Scientist: The target is phosphonopyruvate decarboxylase from Pseudomonadota, and the binder is a small protein of 73 residues.
Target sequence: MTAPVPLPVPAPVTWPDALYDTLKQVGIDQIGHVPDAGHARLIDRCEHDPGIALTGLTSEEEGVGLAAGAWLGGQRAALLMQSSGLGNCINAIASLAEAGQFPLLMIITMRGEWGEFNPWQVPLGRAARDVLLAVDCRVLDVHRPDEVADTTLAAARLAFDSSQRVAVLLTQRLIGTKAFR
Starting binder, the first baseline: HRRARKQRVEIRDKKTGKVETVIIDPLKHKGEAVTLDGAPVEINDGVVLDFGADDNTFTLTFNKKYTLTITIL

Computed backbone of the complex, before any changes:
């Protein structure tokens, strides 16, 4: 009784569907995620897509390895994570992906901006951008649903056509202003 | 400002122990698959990333088929 998506949605009504459609458009073959990532809708779409290999990771650092391995295996991977997971992969980004010039596409849901009660987490959103820039990542923000497709497309082109490390930041303005189902 | 470092990729088939090594120039590599015995390597499940004894070596272990050891040169 699984119902595949029989047709493209004529107009994406939610940003996760626009993201999924764009990742398919740019030829993403593999998705790596830590199970607690805030990408539930996208992960559900990928689970039902035989053209995408979905890998649950024990840490975001392994995701950087997955992306490098996918590239060496002739495939394109994207990593899904929350901003809190960036600290778990800084070393792999710098020491493997940057040093080896591997493409890397990260789709990061930002946290610590609204409703965060851990004071350690409140400055993380700003620190996340600073850390990404310090390890020579390209950083592209998404604030509105209508920006998702173009920004993700641009990010994928930077990553895979120009061998860059690219982070697409799904900001609190996007995530917190729209009911994510 | 940064140097495009080549990488040595050692591909090991976990079942047979067969090993092949390729040097990848990231300025020239366009995403084609590395090969073992002339067949493209499929890398699509379960990964463990280990850092090697030195700072420039990384081992990617895939559950069922391959170990890739990447040395940044």
């Amino acid at each position: 009784m699984t119902a595949p998506v029989p047709l493209p949605v004529p107009a994406p009504v939610t940003w996760p569907d626009a993201l999924y459609d764009t990742l398919k458009q740019v030829g993403i073959d593999q998705i790596g995620h830590v199970p607690d990532a805030g990408h539930a809708r996208l992960i559900d779409r990928c689970e039902h897509d035989p053209g995408i290999a979905l890998t649950g990771l024990t840490s975001e650092e392994e995701g950087v390895g997955l992306a490098a391995g996918a590239w060496l295996g002739g495939q394109r991977a994207a990593l899904l994570m929350q901003s809190s997971g960036l600290g778990n992969c800084i070393n792999a980004i710098a020491s493997l992906a940057e040093a080896g010039q591997f493409p890397l596409l990260m789709i990061i849901t930002m946290r610590g901006e609204w409703g965060e009660f851990n004071p350690w987490q409140v400055p993380l959103g700003r620190a996340a951008r600073d850390v990404l820039l310090a390890v020579d990542c390209r950083v592209l923000d998404v604030h509105r649903p209508d920006e998702v497709a173009d920004t993700t497309l641009a990010a994928a082109r930077l990553a895979f056509d120009s061998s860059q490390r690219v982070a697409v930041l799904l900001t609190q303005r996007l995530i917190g202003t729209k009911a994510f189902r | 400002h940064r140097r495009a470092r080549k990488q040595r990729v050692e591909i090991r088939d976990k079942k047979t122990g067969k090993v092949e090594t390729v040097i990848i120039d990231p300025l020239k590599h366009k995403g084609e698959a590395v090969t073992l015995d002339g067949a493209p390597v499929e890398i699509n499940d379960g990964v463990v990333l280990d850092f090697g004894a030195d700072d420039n070596t990384f081992t990617l272990t895939f559950n069922k088929k391959y170990t890739l050891t990447i040395t940044i040169l």
The structures here are computed, and so is every verdict on binding, which rests on how a structure prediction model rates the interface; nothing is measured. Take Ala4Tyr first, in a loop near the start of the binder. How does that mutant do?

Colleague: There is no real change in predicted binding, so the baseline stays as it is. The binder's Ala4 only grazes the target's Gln101. Tyr4 lies properly against that same glutamine, as a larger side chain can, yet the fuller contact brings no predicted gain. The contacts don't say why.

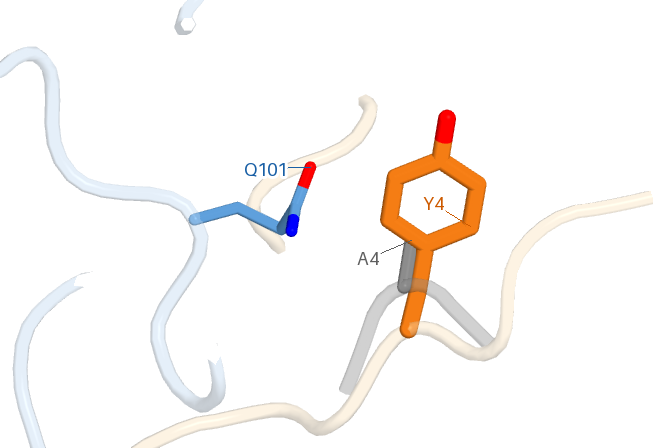
Close-up of Ala4Tyr, with the old side chain in gray, the new one in orange and the target's Gln101 in blue. In every panel, a dashed line is a polar contact in that particular model; the discussion ignores those that don't recur across predictions.

Scientist: Now a double mutant, His29Tyr with Ile72Leu. Position 29 is in a binder loop and position 72 in its last strand.

Colleague: Predicted binding is weaker, and the baseline is kept. In the baseline, His29 hydrogen-bonds to the target's Trp71 and rests against it. Tyr29 still touches Trp71 and adds Leu72, but its hydrogen bond now goes to the backbone of Leu72. At position 72, leucine keeps isoleucine's contact with the target's Ala99. Losing the histidine's bond to Trp71 may be the cost, though the two edits come together and neither can be blamed alone.

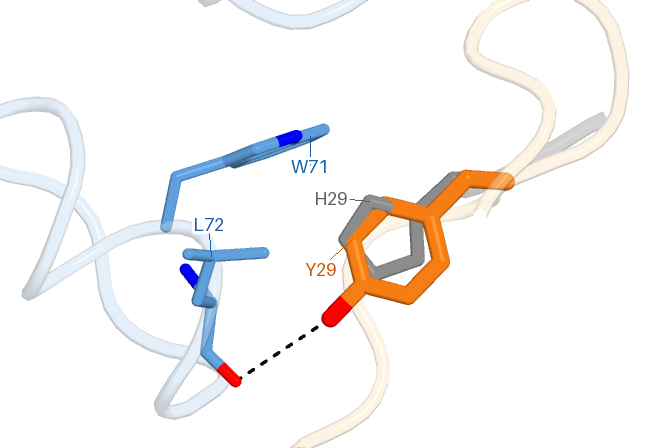
Close-up of His29Tyr beside the target's Trp71 and Leu72.

Scientist: What about Val34His together with Leu49Pro? The first is in a loop, the second in strand 3.

Colleague: This one scores far below the baseline, which carries on unchanged. Val34 starts out with a backbone-to-backbone hydrogen bond to the target's Leu72 and a greasy contact with the same residue, while Leu49 lightly touches the target's Glu62 and Gly65. For the mutant, the model finds no placement it trusts, so there are no new contacts to read. Proline often disrupts strands, which may contribute, but the pair can't be separated.

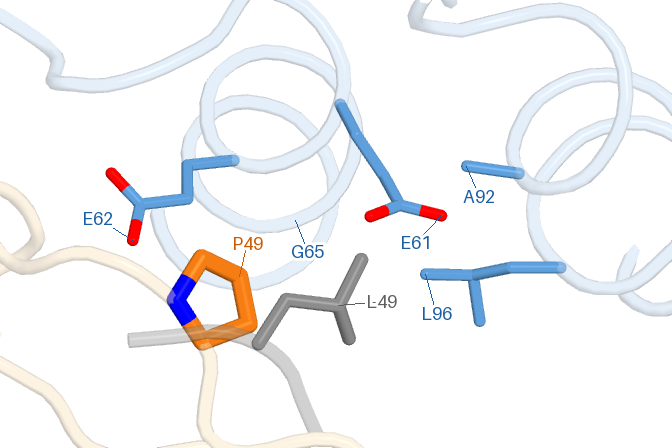
Close-up of Leu49Pro, the mutant laid onto the earlier design's pose, with the target's Glu61, Glu62, Gly65, Ala92 and Leu96.

Scientist: And Gly31Val with Leu68Tyr, one in a loop and one in strand 5?

Colleague: The predicted effect is strongly negative, and the baseline holds. Gly31 sits lightly by the target's Trp71 and Gly74, and Leu68 lies against the target's Leu72. Once both are changed, the model no longer settles the binder on the target with any confidence. Both new side chains are bulkier than the old ones, so crowding is a plausible reason, but this mutant doesn't show which edit matters more.

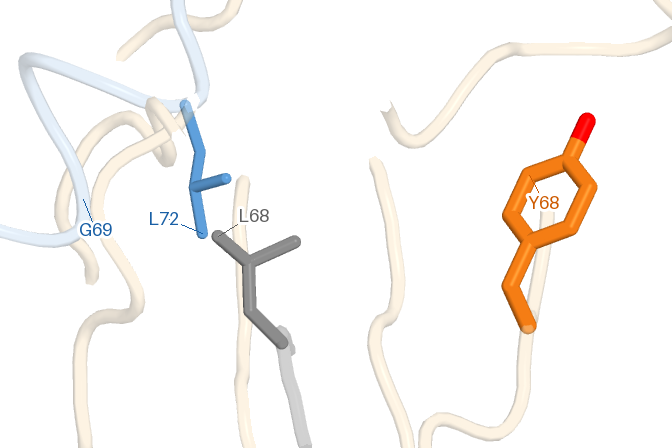
Close-up of Leu68Tyr, the mutant laid onto the earlier design's pose, near the target's Gly69 and Leu72.

Scientist: Then take position 31 by itself, with Gly31Trp.

Colleague: Again predicted binding is much weaker, and the baseline doesn't move. Here a single edit is responsible. Glycine has no side chain and only brushes the target's Trp71 and Gly74; with tryptophan there, the model loses its reliable placement of the binder. The likely reason is size: the largest side chain goes where there was none.

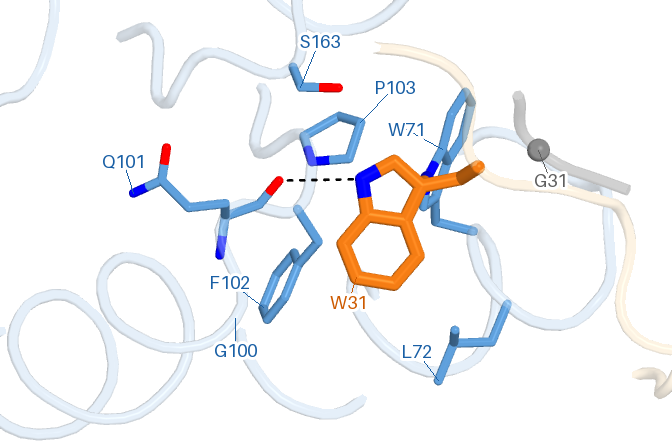
Close-up of Gly31Trp, with the target's Trp71, Leu72, Gly100, Gln101, Phe102, Pro103 and Ser163.

Scientist: Back to the loop at position 4, this time with Ala4Gly.

Colleague: It scores level with the baseline, which stays in place. Glycine keeps the same faint touch on the target's Gln101 that alanine has. Taken with Ala4Tyr, this suggests that the predictions are indifferent to side-chain size here, from nothing at all up to a large ring.

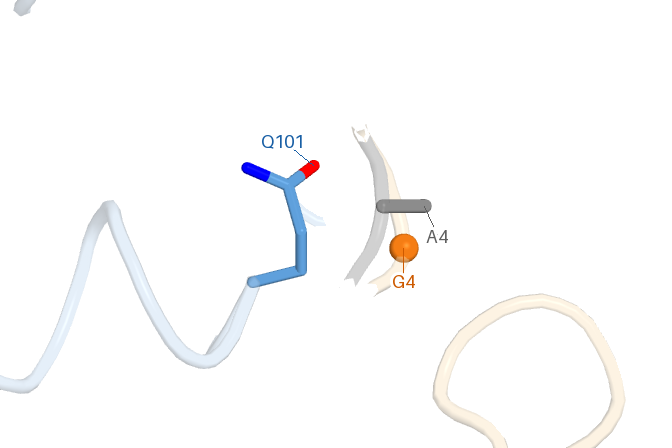
Close-up of Ala4Gly by the target's Gln101.

Scientist: How does His29Tyr fare when it is paired with Ile43Ala? Both positions are in loops.

Colleague: The pair is predicted to impair binding, so the baseline is retained. Tyr29 touches the target's Trp71 and Leu72, and its side chain now hydrogen-bonds to the backbone of Trp71. Ile43 begins with a backbone hydrogen bond to the target's Gln30 and a side chain resting on Gly69 and Gly73. Ala43 keeps the backbone bond but loses both glycine contacts, probably because it is too short. Either edit could be responsible, or both.

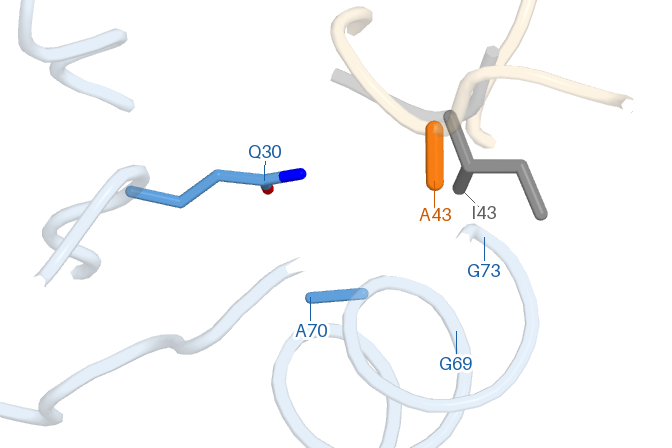
Close-up of Ile43Ala, with the target's Gln30, Gly69, Ala70 and Gly73.

Scientist: What does Asn44Ile do, one position further along that loop?

Colleague: Predicted binding is essentially unchanged, and the baseline remains. Asn44 has only light contact with the target's Gln30, Ala53 and Gln75. Ile44 keeps a similar touch on the two glutamines and loses Ala53. Elsewhere, the binder's Phe62 gains contact with the target's Leu66. Trading a polar side chain for a greasy one makes little predicted difference here.

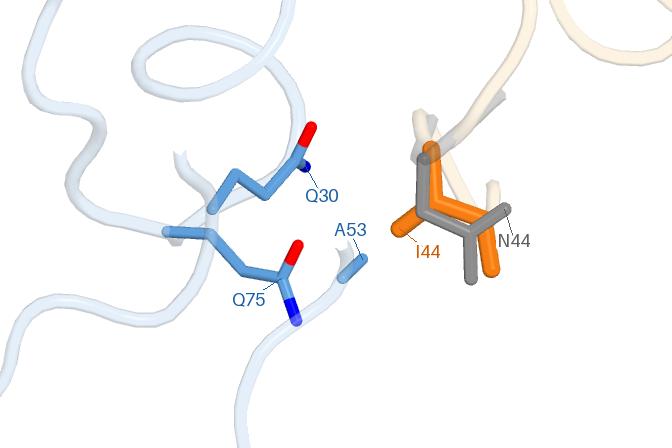
Close-up of Asn44Ile near the target's Gln30, Ala53 and Gln75.

Scientist: Consider Ala33Pro together with Ile43Leu, again both in loops.

Colleague: This mutant scores above the baseline and becomes the new one. Ala33 touches the target's Gly73; Pro33 covers Gly73 and Gly74. Leu43 keeps the backbone hydrogen bond to Gln30 and the contact with Gly69, but gives up Gly73. Around them, the binder's Asn44 now rests against Gln30, and Phe62 reaches Leu66. Proline's larger nonpolar surface may help against the glycines, though the gain belongs to the pair, not to either edit alone.

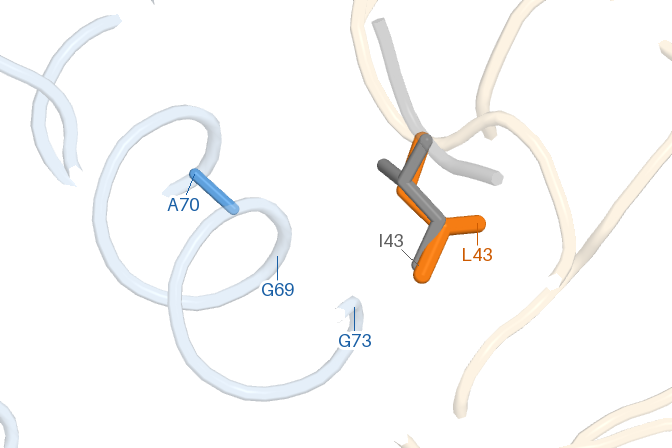
Close-up of Ile43Leu beside the target's Gly69, Ala70 and Gly73.

Scientist: On that new baseline, what happens with Phe62Lys and Ile70Arg, in strands 4 and 5?

Colleague: Predicted binding falls a long way, and the baseline stands. Phe62 lies on the target's Leu66 and Gly69, and Ile70 on its Leu72 and Phe102. These are largely nonpolar surroundings, and both edits bring in a positive charge. The model then has no dependable pose to offer. Burying charge among greasy residues is a likely reason, but the mutant doesn't divide the damage between the two positions.

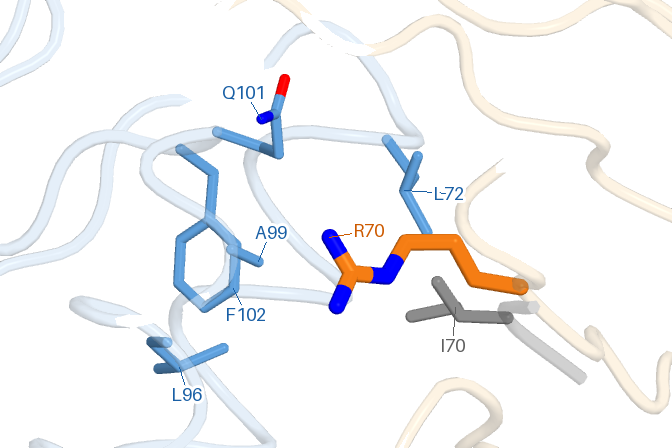
Close-up of Ile70Arg, with the target's Leu72, Leu96, Ala99, Gln101 and Phe102.

Scientist: Position 44 again, now as Asn44Lys.

Colleague: The predicted effect is positive, and this mutant takes over as the baseline. It is a single edit, so the gain is its own. Oddly, the residue's own contacts get looser: Asn44 rests on the target's Gln30, while Lys44 only skims Gln30, Ala53 and Leu66. The new contacts belong to its neighbors in the binder, with Leu43 reaching the target's Leu72 and Asp45 hydrogen-bonding to its Thr55. Those may account for the gain, but the contacts don't prove it.

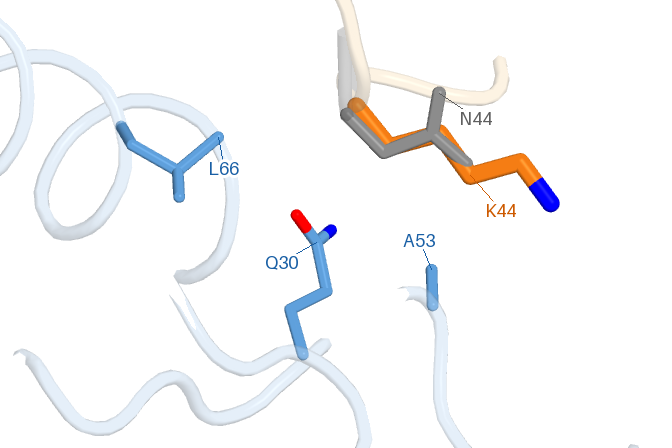
Close-up of Asn44Lys near the target's Gln30, Ala53 and Leu66.

Scientist: And Arg3Lys, in the loop at the start of the binder?

Colleague: No meaningful difference is predicted, so the baseline is left alone. Neither arginine nor lysine holds a steady contact with the target at this position. The edit also keeps the positive charge, so there is little reason to expect a shift.

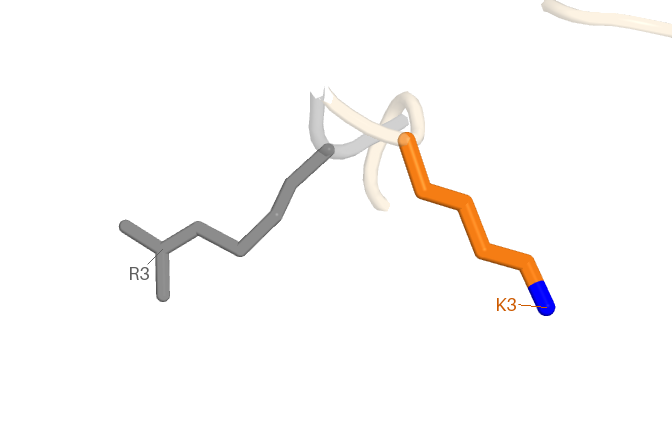
Close-up of Arg3Lys, where no target residue is near enough to be drawn.

Scientist: What about Val48Ser, in strand 3?

Colleague: It comes out even with the baseline, which is kept. Valine makes slight contact with the target's Glu62, and serine does the same. Since so little of this side chain meets the target, swapping a greasy group for a small polar one probably has little to act on.

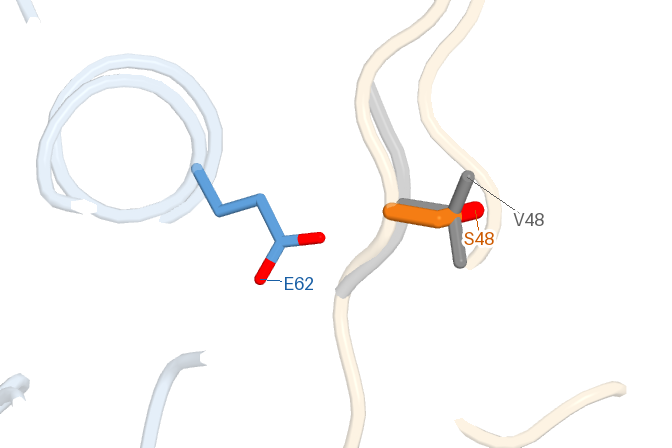
Close-up of Val48Ser by the target's Glu62.

Scientist: Try Gln7Phe with Lys44Ser, the first in strand 1 and the second in the loop we've been discussing.

Colleague: The double mutant scores far below the baseline, which is unchanged. Gln7 uses its side chain to hydrogen-bond to the backbone of the target's Gly100, and it also lies on Phe102. Phe7 keeps Phe102 and adds Leu72, but it can't make that hydrogen bond. Ser44 still lightly touches Gln30 and Leu66, without Ala53. Farther off, the binder's Pro26 loses Gln101 and His29 loses its hydrogen bond to Trp71. The missing polar contact at position 7 is a reasonable suspect, but the edits aren't tested apart.

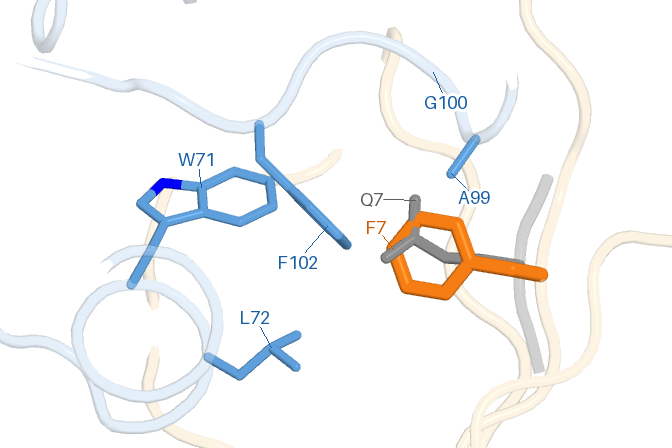
Close-up of Gln7Phe, with the target's Trp71, Leu72, Ala99, Gly100 and Phe102.

Scientist: How about Asp55Leu, in a loop?

Colleague: Predicted binding stays about where it was, and so does the baseline. Neither aspartate nor leucine has a lasting contact with the target, so even a change from charged to greasy has no evident route to the interface.

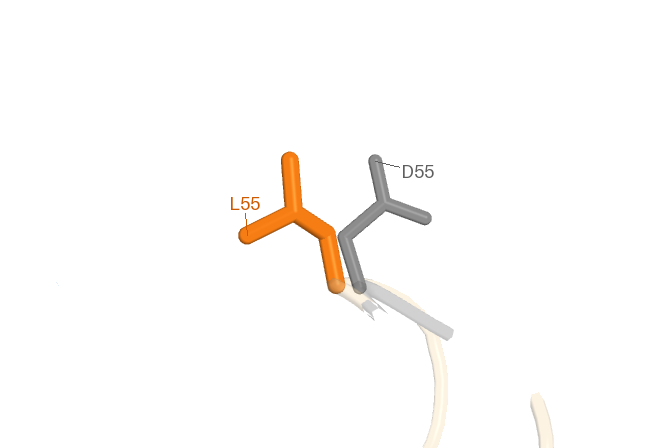
Close-up of Asp55Leu, where no target residue is near enough to be drawn.

Scientist: Then Val41Leu with Phe58Trp, in a loop and in strand 4?

Colleague: Predicted binding is weaker, and the baseline survives. Trp58 still covers the target's Ser95 and Leu96, just as Phe58 does, while Leu41 loses valine's slight touch on Gly73. The whole binder shifts, however. Its Arg3 gains a salt bridge with the target's Glu98, Arg5 a backbone-to-backbone hydrogen bond with Ala99, and Leu43 a contact with Gln75. In exchange, His29 lets go of Trp71 entirely and Leu43 leaves Gly69. The larger tryptophan may force the shift, but the mutant can't confirm that.

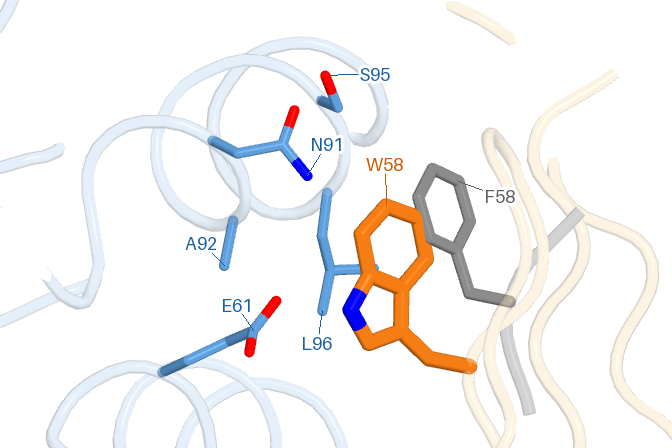
Close-up of Phe58Trp, with the target's Glu61, Asn91, Ala92, Ser95 and Leu96.

Scientist: Which design ends up best, and what does it carry?

Colleague: The Asn44Lys mutant, which also carries Ala33Pro and Ile43Leu. It scores plainly above the starting design, with a confidently predicted interface. Whether it binds in reality is unknown.
Best design: HRRARKQRVEIRDKKTGKVETVIIDPLKHKGEPVTLDGAPVELKDGVVLDFGADDNTFTLTFNKKYTLTITIL

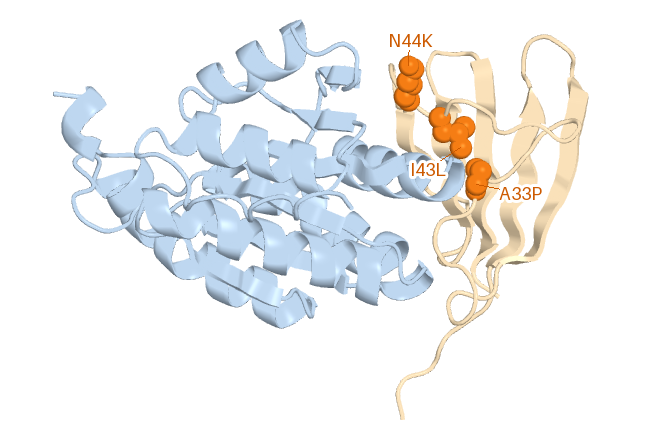
The whole final complex, target in pale blue and binder in pale orange, with the side chains that differ from the start as orange spheres.

Scientist: So what does this target want from a binder?

Colleague: The predictions favor a mostly greasy face with a few well-placed polar contacts. In the binder's strands, Val9, Leu68 and Ile70 gather on the target's Leu72, Phe62 covers Leu66 and Gly69, Phe58 covers Ser95 and Leu96, and Ile72 meets Ala99. Nonpolar side chains suit these places. Positive charge at 62 and 70 together goes with a large predicted loss, and so does a mutant with tyrosine at 68.

Among the polar contacts, Gln7 bonds to the backbone of Gly100 and His29 to Trp71. Keeping both looks prudent: each mutant that replaces one scores lower, though always with a second edit present.

The loops want a close fit. Position 31 should stay glycine, since tryptophan alone is predicted to be very damaging. Position 34 is best left as valine, although histidine there is tested only alongside a proline in strand 3. Proline at 33 and leucine at 43 are favored as a pair, while alanine at 43 appears only in a weaker mutant. Lysine at 44 is the one gain that a single edit earns; isoleucine there changes nothing on the earlier baseline.

Positions 3, 4, 48 and 55 tolerate the swaps tried, so they offer freedom but little predicted leverage. And more contact isn't automatically better: Ala4Tyr adds some for no predicted gain, and Phe58Trp with Val41Leu gains new contacts while losing established ones. The predictions favor protecting the contacts that already hold the pose, then adjusting the loops around them.